Client: The target is a bacterial MPN domain-containing protein: MKIRKRDIEEIFAQGEIEAPIEACGYLGGKNGVIKKIFPMRNVDESKDHFSLDPAEQFKVMREARIEGFDILGVYHTHPNSPARPSEEDIKLAYDADKIYVIASLEGGKREAKVFKILEGAVKEEFLEIEQ

The starting minibinder is: GEEERRERRRRMLERVRSKARRAIRDLQKIYEVAETAKGVENPKYSGLKTEEDREYAKEFATEHLEQKRKILAQAKAELAEL

Consultant: All structures and binding outcomes here are predictions from modelled interfaces, not measurements.

Client: Assume D26Q+F60Y+E63S is introduced. Binder D26 in helix 1 rests on target P54. In helix 2, F60 packs against target P54, Q57, F58 and M61, while E63 hydrogen-bonds to target Y94 near the like-charged D95. Is binding predicted to drop?

Consultant: Yes, it's predicted to drop, so the starting sequence remains the working design. The mutant has no reliable placement on the target. Burying a tyrosine hydroxyl or losing the hydrogen bond could be costly, but the mutations can't be judged separately.

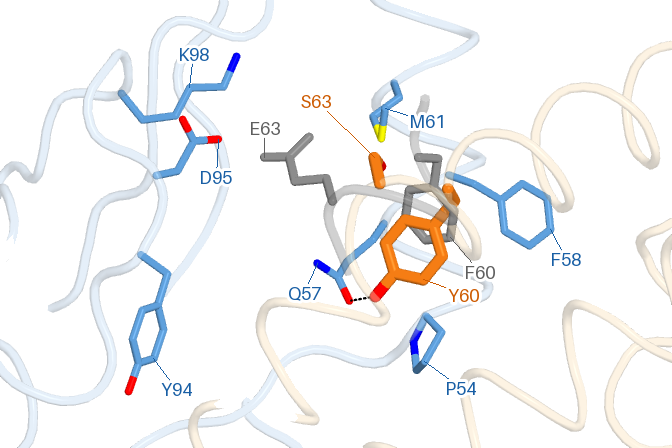
F60Y+E63S near target P54, Q57, F58, M61 and Y94, with old side chains gray, new ones orange and target residues blue. Only one of the repeated predictions is pictured each time, with dashes for its possible hydrogen bonds; the text counts only contacts that most of the models share.

Client: State whether D26S alone, at that contact with target P54, is favourable or unfavourable.

Consultant: Unfavourable in the prediction, so we leave it out. The binding arrangement becomes uncertain. Serine may be too small to cover the proline, or aspartate's charge may matter.

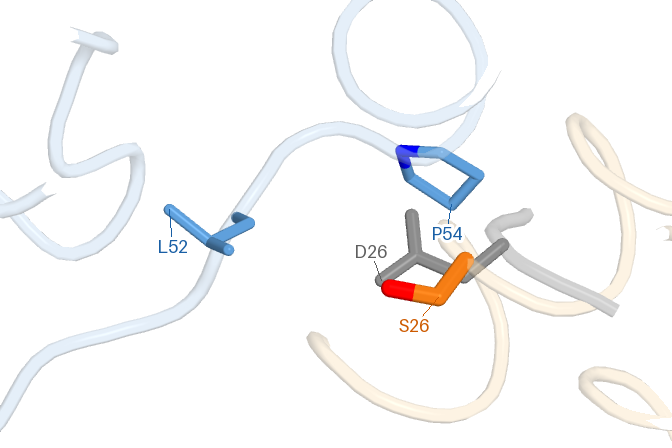
D26S beside target L52 and P54.

Client: Binder Q67 in helix 2 lies against target Y94. Would you keep the Q67L mutant or drop it?

Consultant: Either way; predicted binding hardly shifts, so the working design retains glutamine. Leucine touches the same tyrosine, suggesting that either side chain can supply the packing.

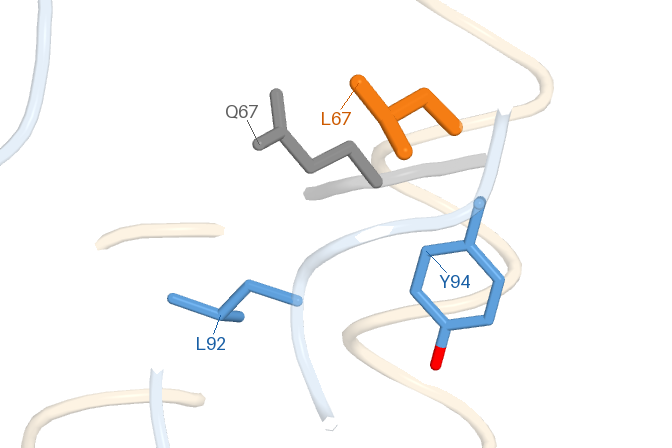
Q67L with target L92 and Y94.

Client: One turn along, binder I71 packs against target L92. With I71S, is binding predicted to drop?

Consultant: Yes, it's expected to weaken, and isoleucine stays. No dependable pose emerges. A small, polar serine probably can't replace the hydrophobic contact.

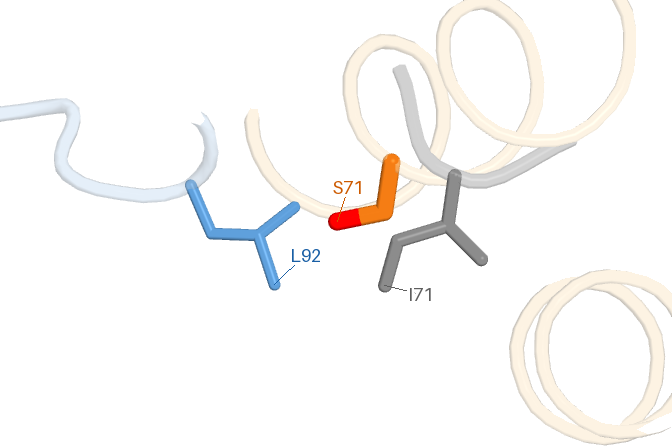
I71S beside target L92.

Client: The binder's own D53, in helix 2, forms a salt bridge with target R62. Is D53E favourable or unfavourable?

Consultant: Favourable, with a large predicted gain, and it joins the working design. The bridge to R62 persists, and binder E59 gains one to target R65. Glutamate's extra methylene may preserve the charge pairing while letting the helix sit more comfortably. It also generally suits helices better than aspartate.

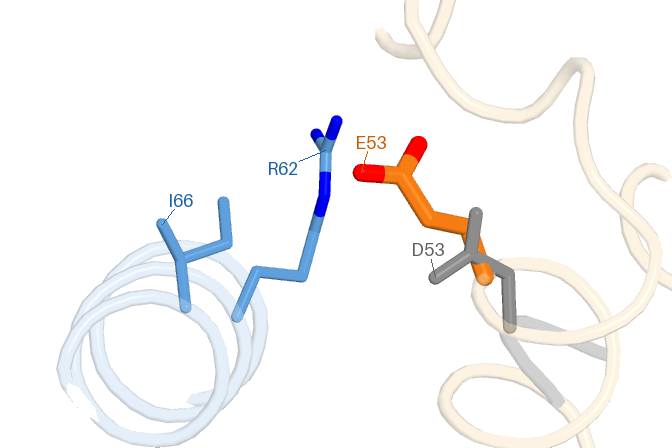
D53E with target R62 and I66.

Client: Binder G47, in the loop between the helices, now only grazes target R62. Would you keep G47L or drop it?

Consultant: Drop it; predicted binding suffers badly, and the mutant finds no convincing pose. Glycine permits backbone angles that leucine resists, so the loop's shape may depend on it.

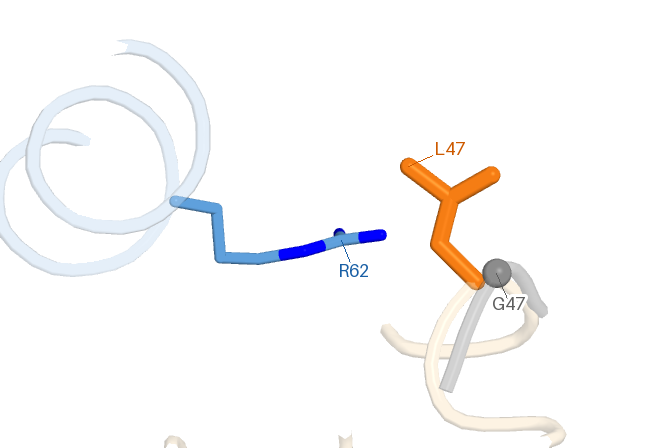
G47L laid onto the earlier design's pose, near target R62.

Client: Assume K29L+G47L+Q67L is introduced. Binder K29 in helix 1 pairs with target D53 and touches P54, while G47 skims target R62 and Q67 meets Y94. Is binding predicted to drop?

Consultant: Yes, steeply, so none of these carries forward. The modelled placement is unreliable. K29L removes a charge pair, but G47L alone does comparable damage, so we can't say what the lysine is worth.

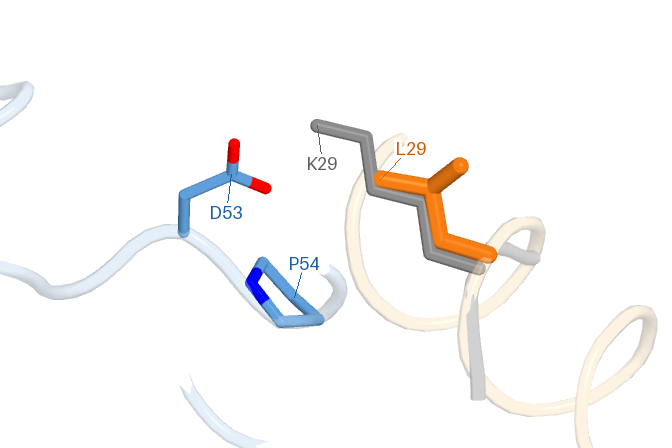
K29L beside target D53 and P54.

Client: State whether A20L+G47L+Y56L is favourable or unfavourable. Binder A20 in helix 1 has no consistent target contact, G47 is at the edge of target R62, and Y56 in helix 2 leans on target R65.

Consultant: Strongly unfavourable in the prediction, so the working design stands. L56 spreads over target F58, M61, R62 and R65, while L20 and L47 make no lasting contact. In the loop, binder Y45 loses target F58 and L48 loses R62. That fits G47L distorting the loop and could mask any benefit from the other mutations.

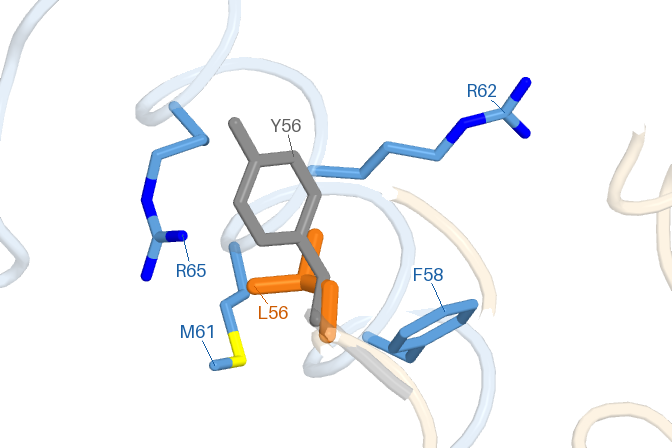
Y56L among target F58, M61, R62 and R65.

Client: Binder H64 in helix 2 lightly brushes target Y26, Q57 and Y94. Would you keep H64K or drop it?

Consultant: Drop it; binding is predicted to suffer. Lysine only skims target Y26 and Q57. Binder Y45, E52 and Y56 gain contacts, but E63 loses its hydrogen bond to target Y94 and E59 its bridge to R65. The long, charged side chain may disturb how helix 2 sits.

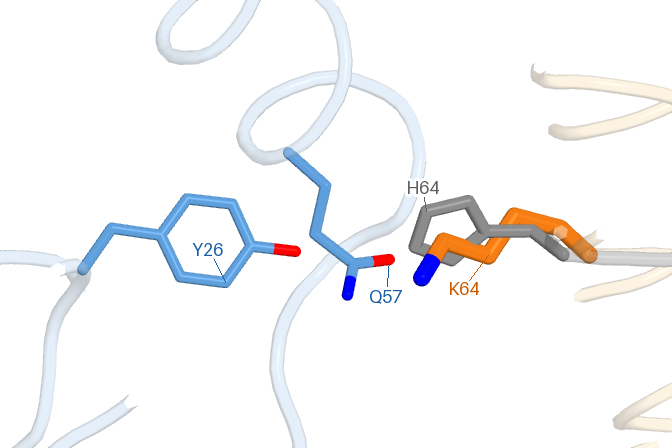
H64K near target Y26 and Q57.

Client: Binder I30 in helix 1 packs against target P54. If it becomes I30T, is binding predicted to drop?

Consultant: Yes, it's predicted to fall sharply, so I30 stays. The mutant has no well-defined pose. Threonine is branched like isoleucine but smaller and polar, and probably covers the nonpolar proline ring poorly.

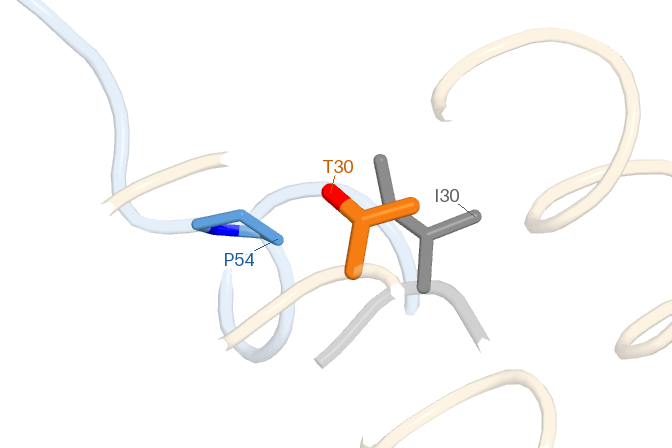
I30T beside target P54.

Client: Is A20L+Y56L+Q67L favourable or unfavourable? Binder A20 has no regular partner, Y56 touches target R65, and Q67 touches target Y94.

Consultant: Favourable; binding is predicted to improve, and all three enter the working design. L56 packs against target M61, R62 and R65, L67 keeps Y94, and L20 still has no steady contact. Binder D26 also ends up near the like-charged target D53. Leucine at 56 may suit the methionine and the arginines' hydrocarbon stems, though no mutant isolates its effect. The contrast with A20L+G47L+Y56L again points to G47L as the liability.

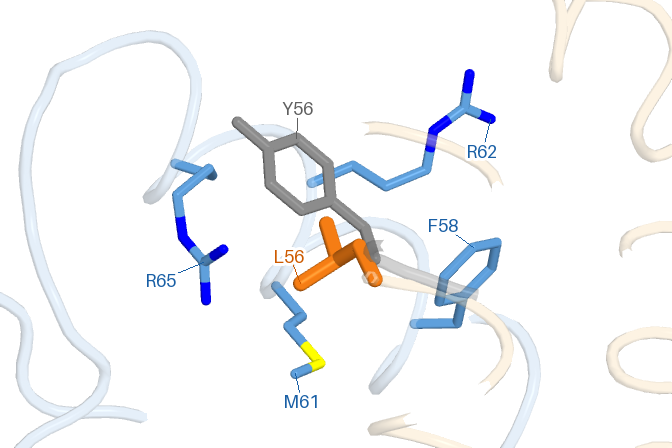
Y56L with target F58, M61, R62 and R65.

Client: Binder V33 in helix 1 touches target F58. Would you keep the V33I mutant or drop it?

Consultant: Either way; computed binding is about the same, so valine remains. Isoleucine holds the contact, and binder L56 also reaches F58. Valine apparently supplies enough hydrophobic surface already.

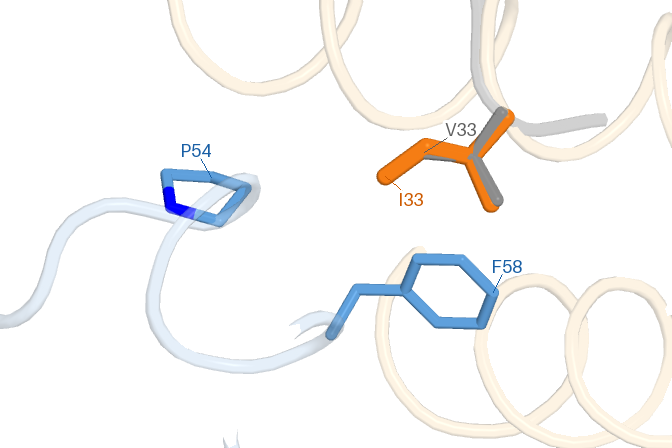
V33I near target P54 and F58.

Client: Assume S46E is introduced in the binder's loop, where serine has no steady target contact. Is binding predicted to drop?

Consultant: No, it's predicted to stay level, and we retain serine. E46 hydrogen-bonds to target R62 through its backbone, and binder Y45 meets target A55. The new carboxylate forms no salt bridge, which may be why it adds little.

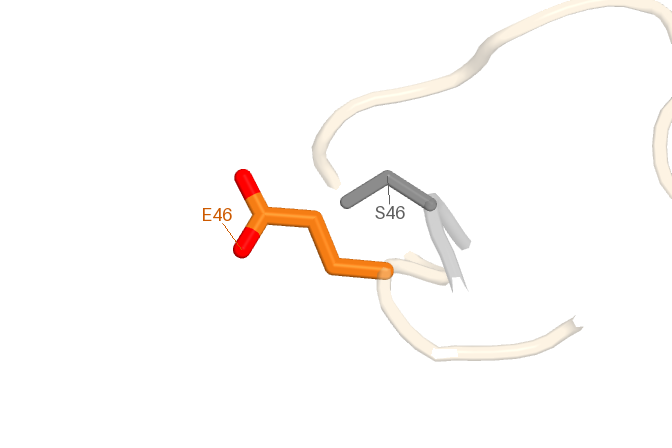
S46E, with no target residue close enough to be drawn.

Client: State whether I71T, at the binder's contact with target L92, is favourable or unfavourable.

Consultant: Unfavourable for predicted binding, so isoleucine stays. Threonine scarcely reaches L92. Together with I71S, this suggests the position needs a larger nonpolar side chain.

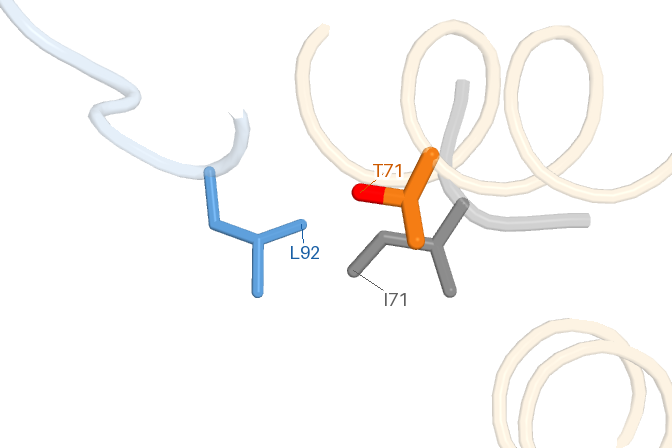
I71T beside target L92.

Client: Binder K76, late in helix 2, makes no consistent contact with the target. Would you keep K76E or drop it?

Consultant: Keep it; predicted binding improves greatly, and this becomes the working design. E76 has no steady contact either, but the binder shifts position. In helix 1, R9 gains a salt bridge to target E87, albeit near the like-charged K91, and M12 packs against E87. Binder K29 loses target D53 and P54, and V33 loses F58. Reversing the charge may alter the binder's internal or long-range electrostatics, but the contacts don't explain why the pose moves.

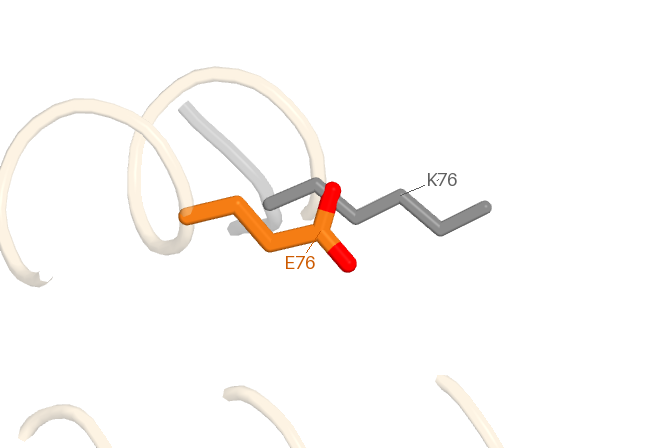
K76E with the old binder laid onto the new pose and no target residue close enough to be drawn.

Client: Binder I30 now packs against target P54 and A55. Assuming I30R is introduced, is binding predicted to drop?

Consultant: Yes, it's expected to drop, so we keep isoleucine. Arginine retains A55 but loses P54. Binder K19 also stops packing on target H49, R22 loses its hydrogen bond to target S51, and K44 leaves target A55. As with threonine, a polar replacement seems ill suited to this nonpolar patch.

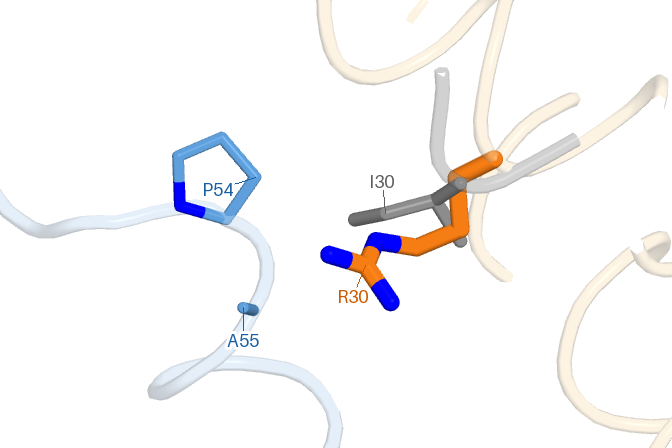
I30R with target P54 and A55.

Client: In helix 1, binder V16 packs against target E88, K91 and L92. Binder K19 forms salt bridges with target D44 and E88, and hydrogen bonds with H49 and the F50 backbone. In helix 2, K68 just brushes target Y94. Is V16L+K19L+K68E favourable or unfavourable?

Consultant: Unfavourable in the prediction, and none is adopted. L16 keeps target K91 and L92 but loses E88, L19 merely rests on D44, and E68 still skims Y94. Some packing elsewhere rearranges. Losing lysine's polar network is the likeliest cost, since leucine can neither balance the acids nor donate side-chain hydrogen bonds, but K19L isn't isolated here.

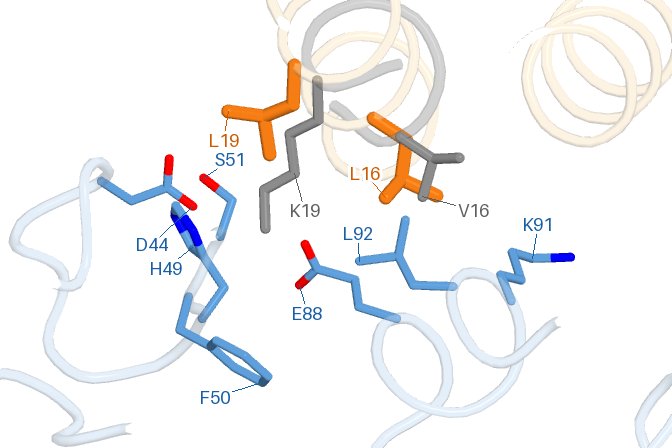
V16L+K19L among target D44, H49, F50, S51, E88, K91 and L92.

Client: Binder L20 now packs against target L92. Would you keep L20M or drop it?

Consultant: Either way; predicted binding doesn't appreciably shift, so leucine stays. Methionine holds the same contact. Binder M12 gains target K91 as V16 loses it, and I71 reaches target L92. Either hydrophobic side chain seems to fit.

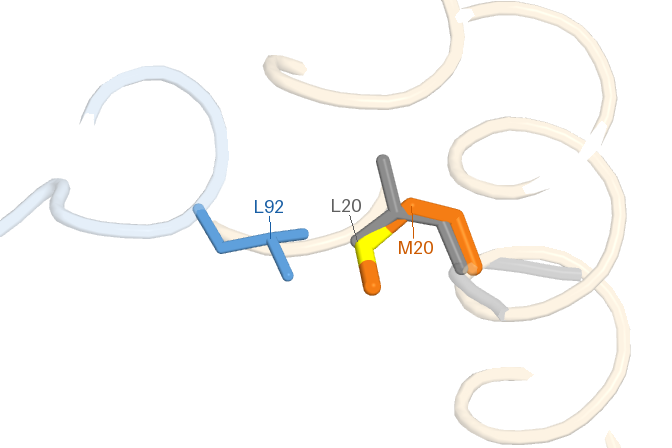
L20M beside target L92.

Client: Which design is best overall?

Consultant: The working design with A20L+D53E+Y56L+Q67L+K76E. It has a confidently modelled interface and is predicted to bind far better than the start. Its sequence is: GEEERRERRRRMLERVRSKLRRAIRDLQKIYEVAETAKGVENPKYSGLKTEEERELAKEFATEHLELKRKILAQAEAELAEL

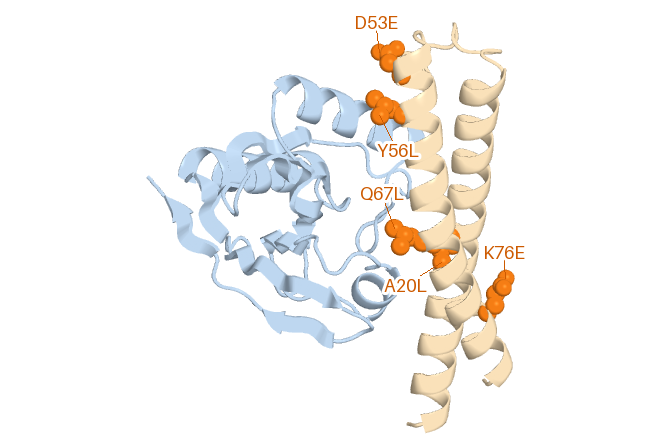
The final complex, with the target pale blue, the binder pale orange and side chains that differ from the start as orange spheres.

Client: What does this target want from a binder?

Consultant: The predictions favour nonpolar packing flanked by complementary charges. Binder L27 and I30 cover target P54, while L48, L56, A57 and F60 gather around target F58. Binder V16 and L20 meet target L92, with methionine also tolerated at 20, and L67 and I71 lie against target Y94, to which H64 hydrogen-bonds.

For charge, the modelled interface pairs basic side chains at binder 9, 15, 19 and 22 with target E87, E88 and D44. Binder E78 pairs with target K91, and glutamate is favoured over aspartate at binder 53, facing target R62. Glutamate is also favoured over lysine at binder 76, despite having no steady contact.

The predictions argue against leucine in place of binder G47, polar replacements for I30 or I71, serine at 26 and lysine at 64. Less certainly, they discourage a hydrophobic replacement for K19. They favour preserving the loop's glycine and the nonpolar contacts, with charged side chains long enough to reach their partners.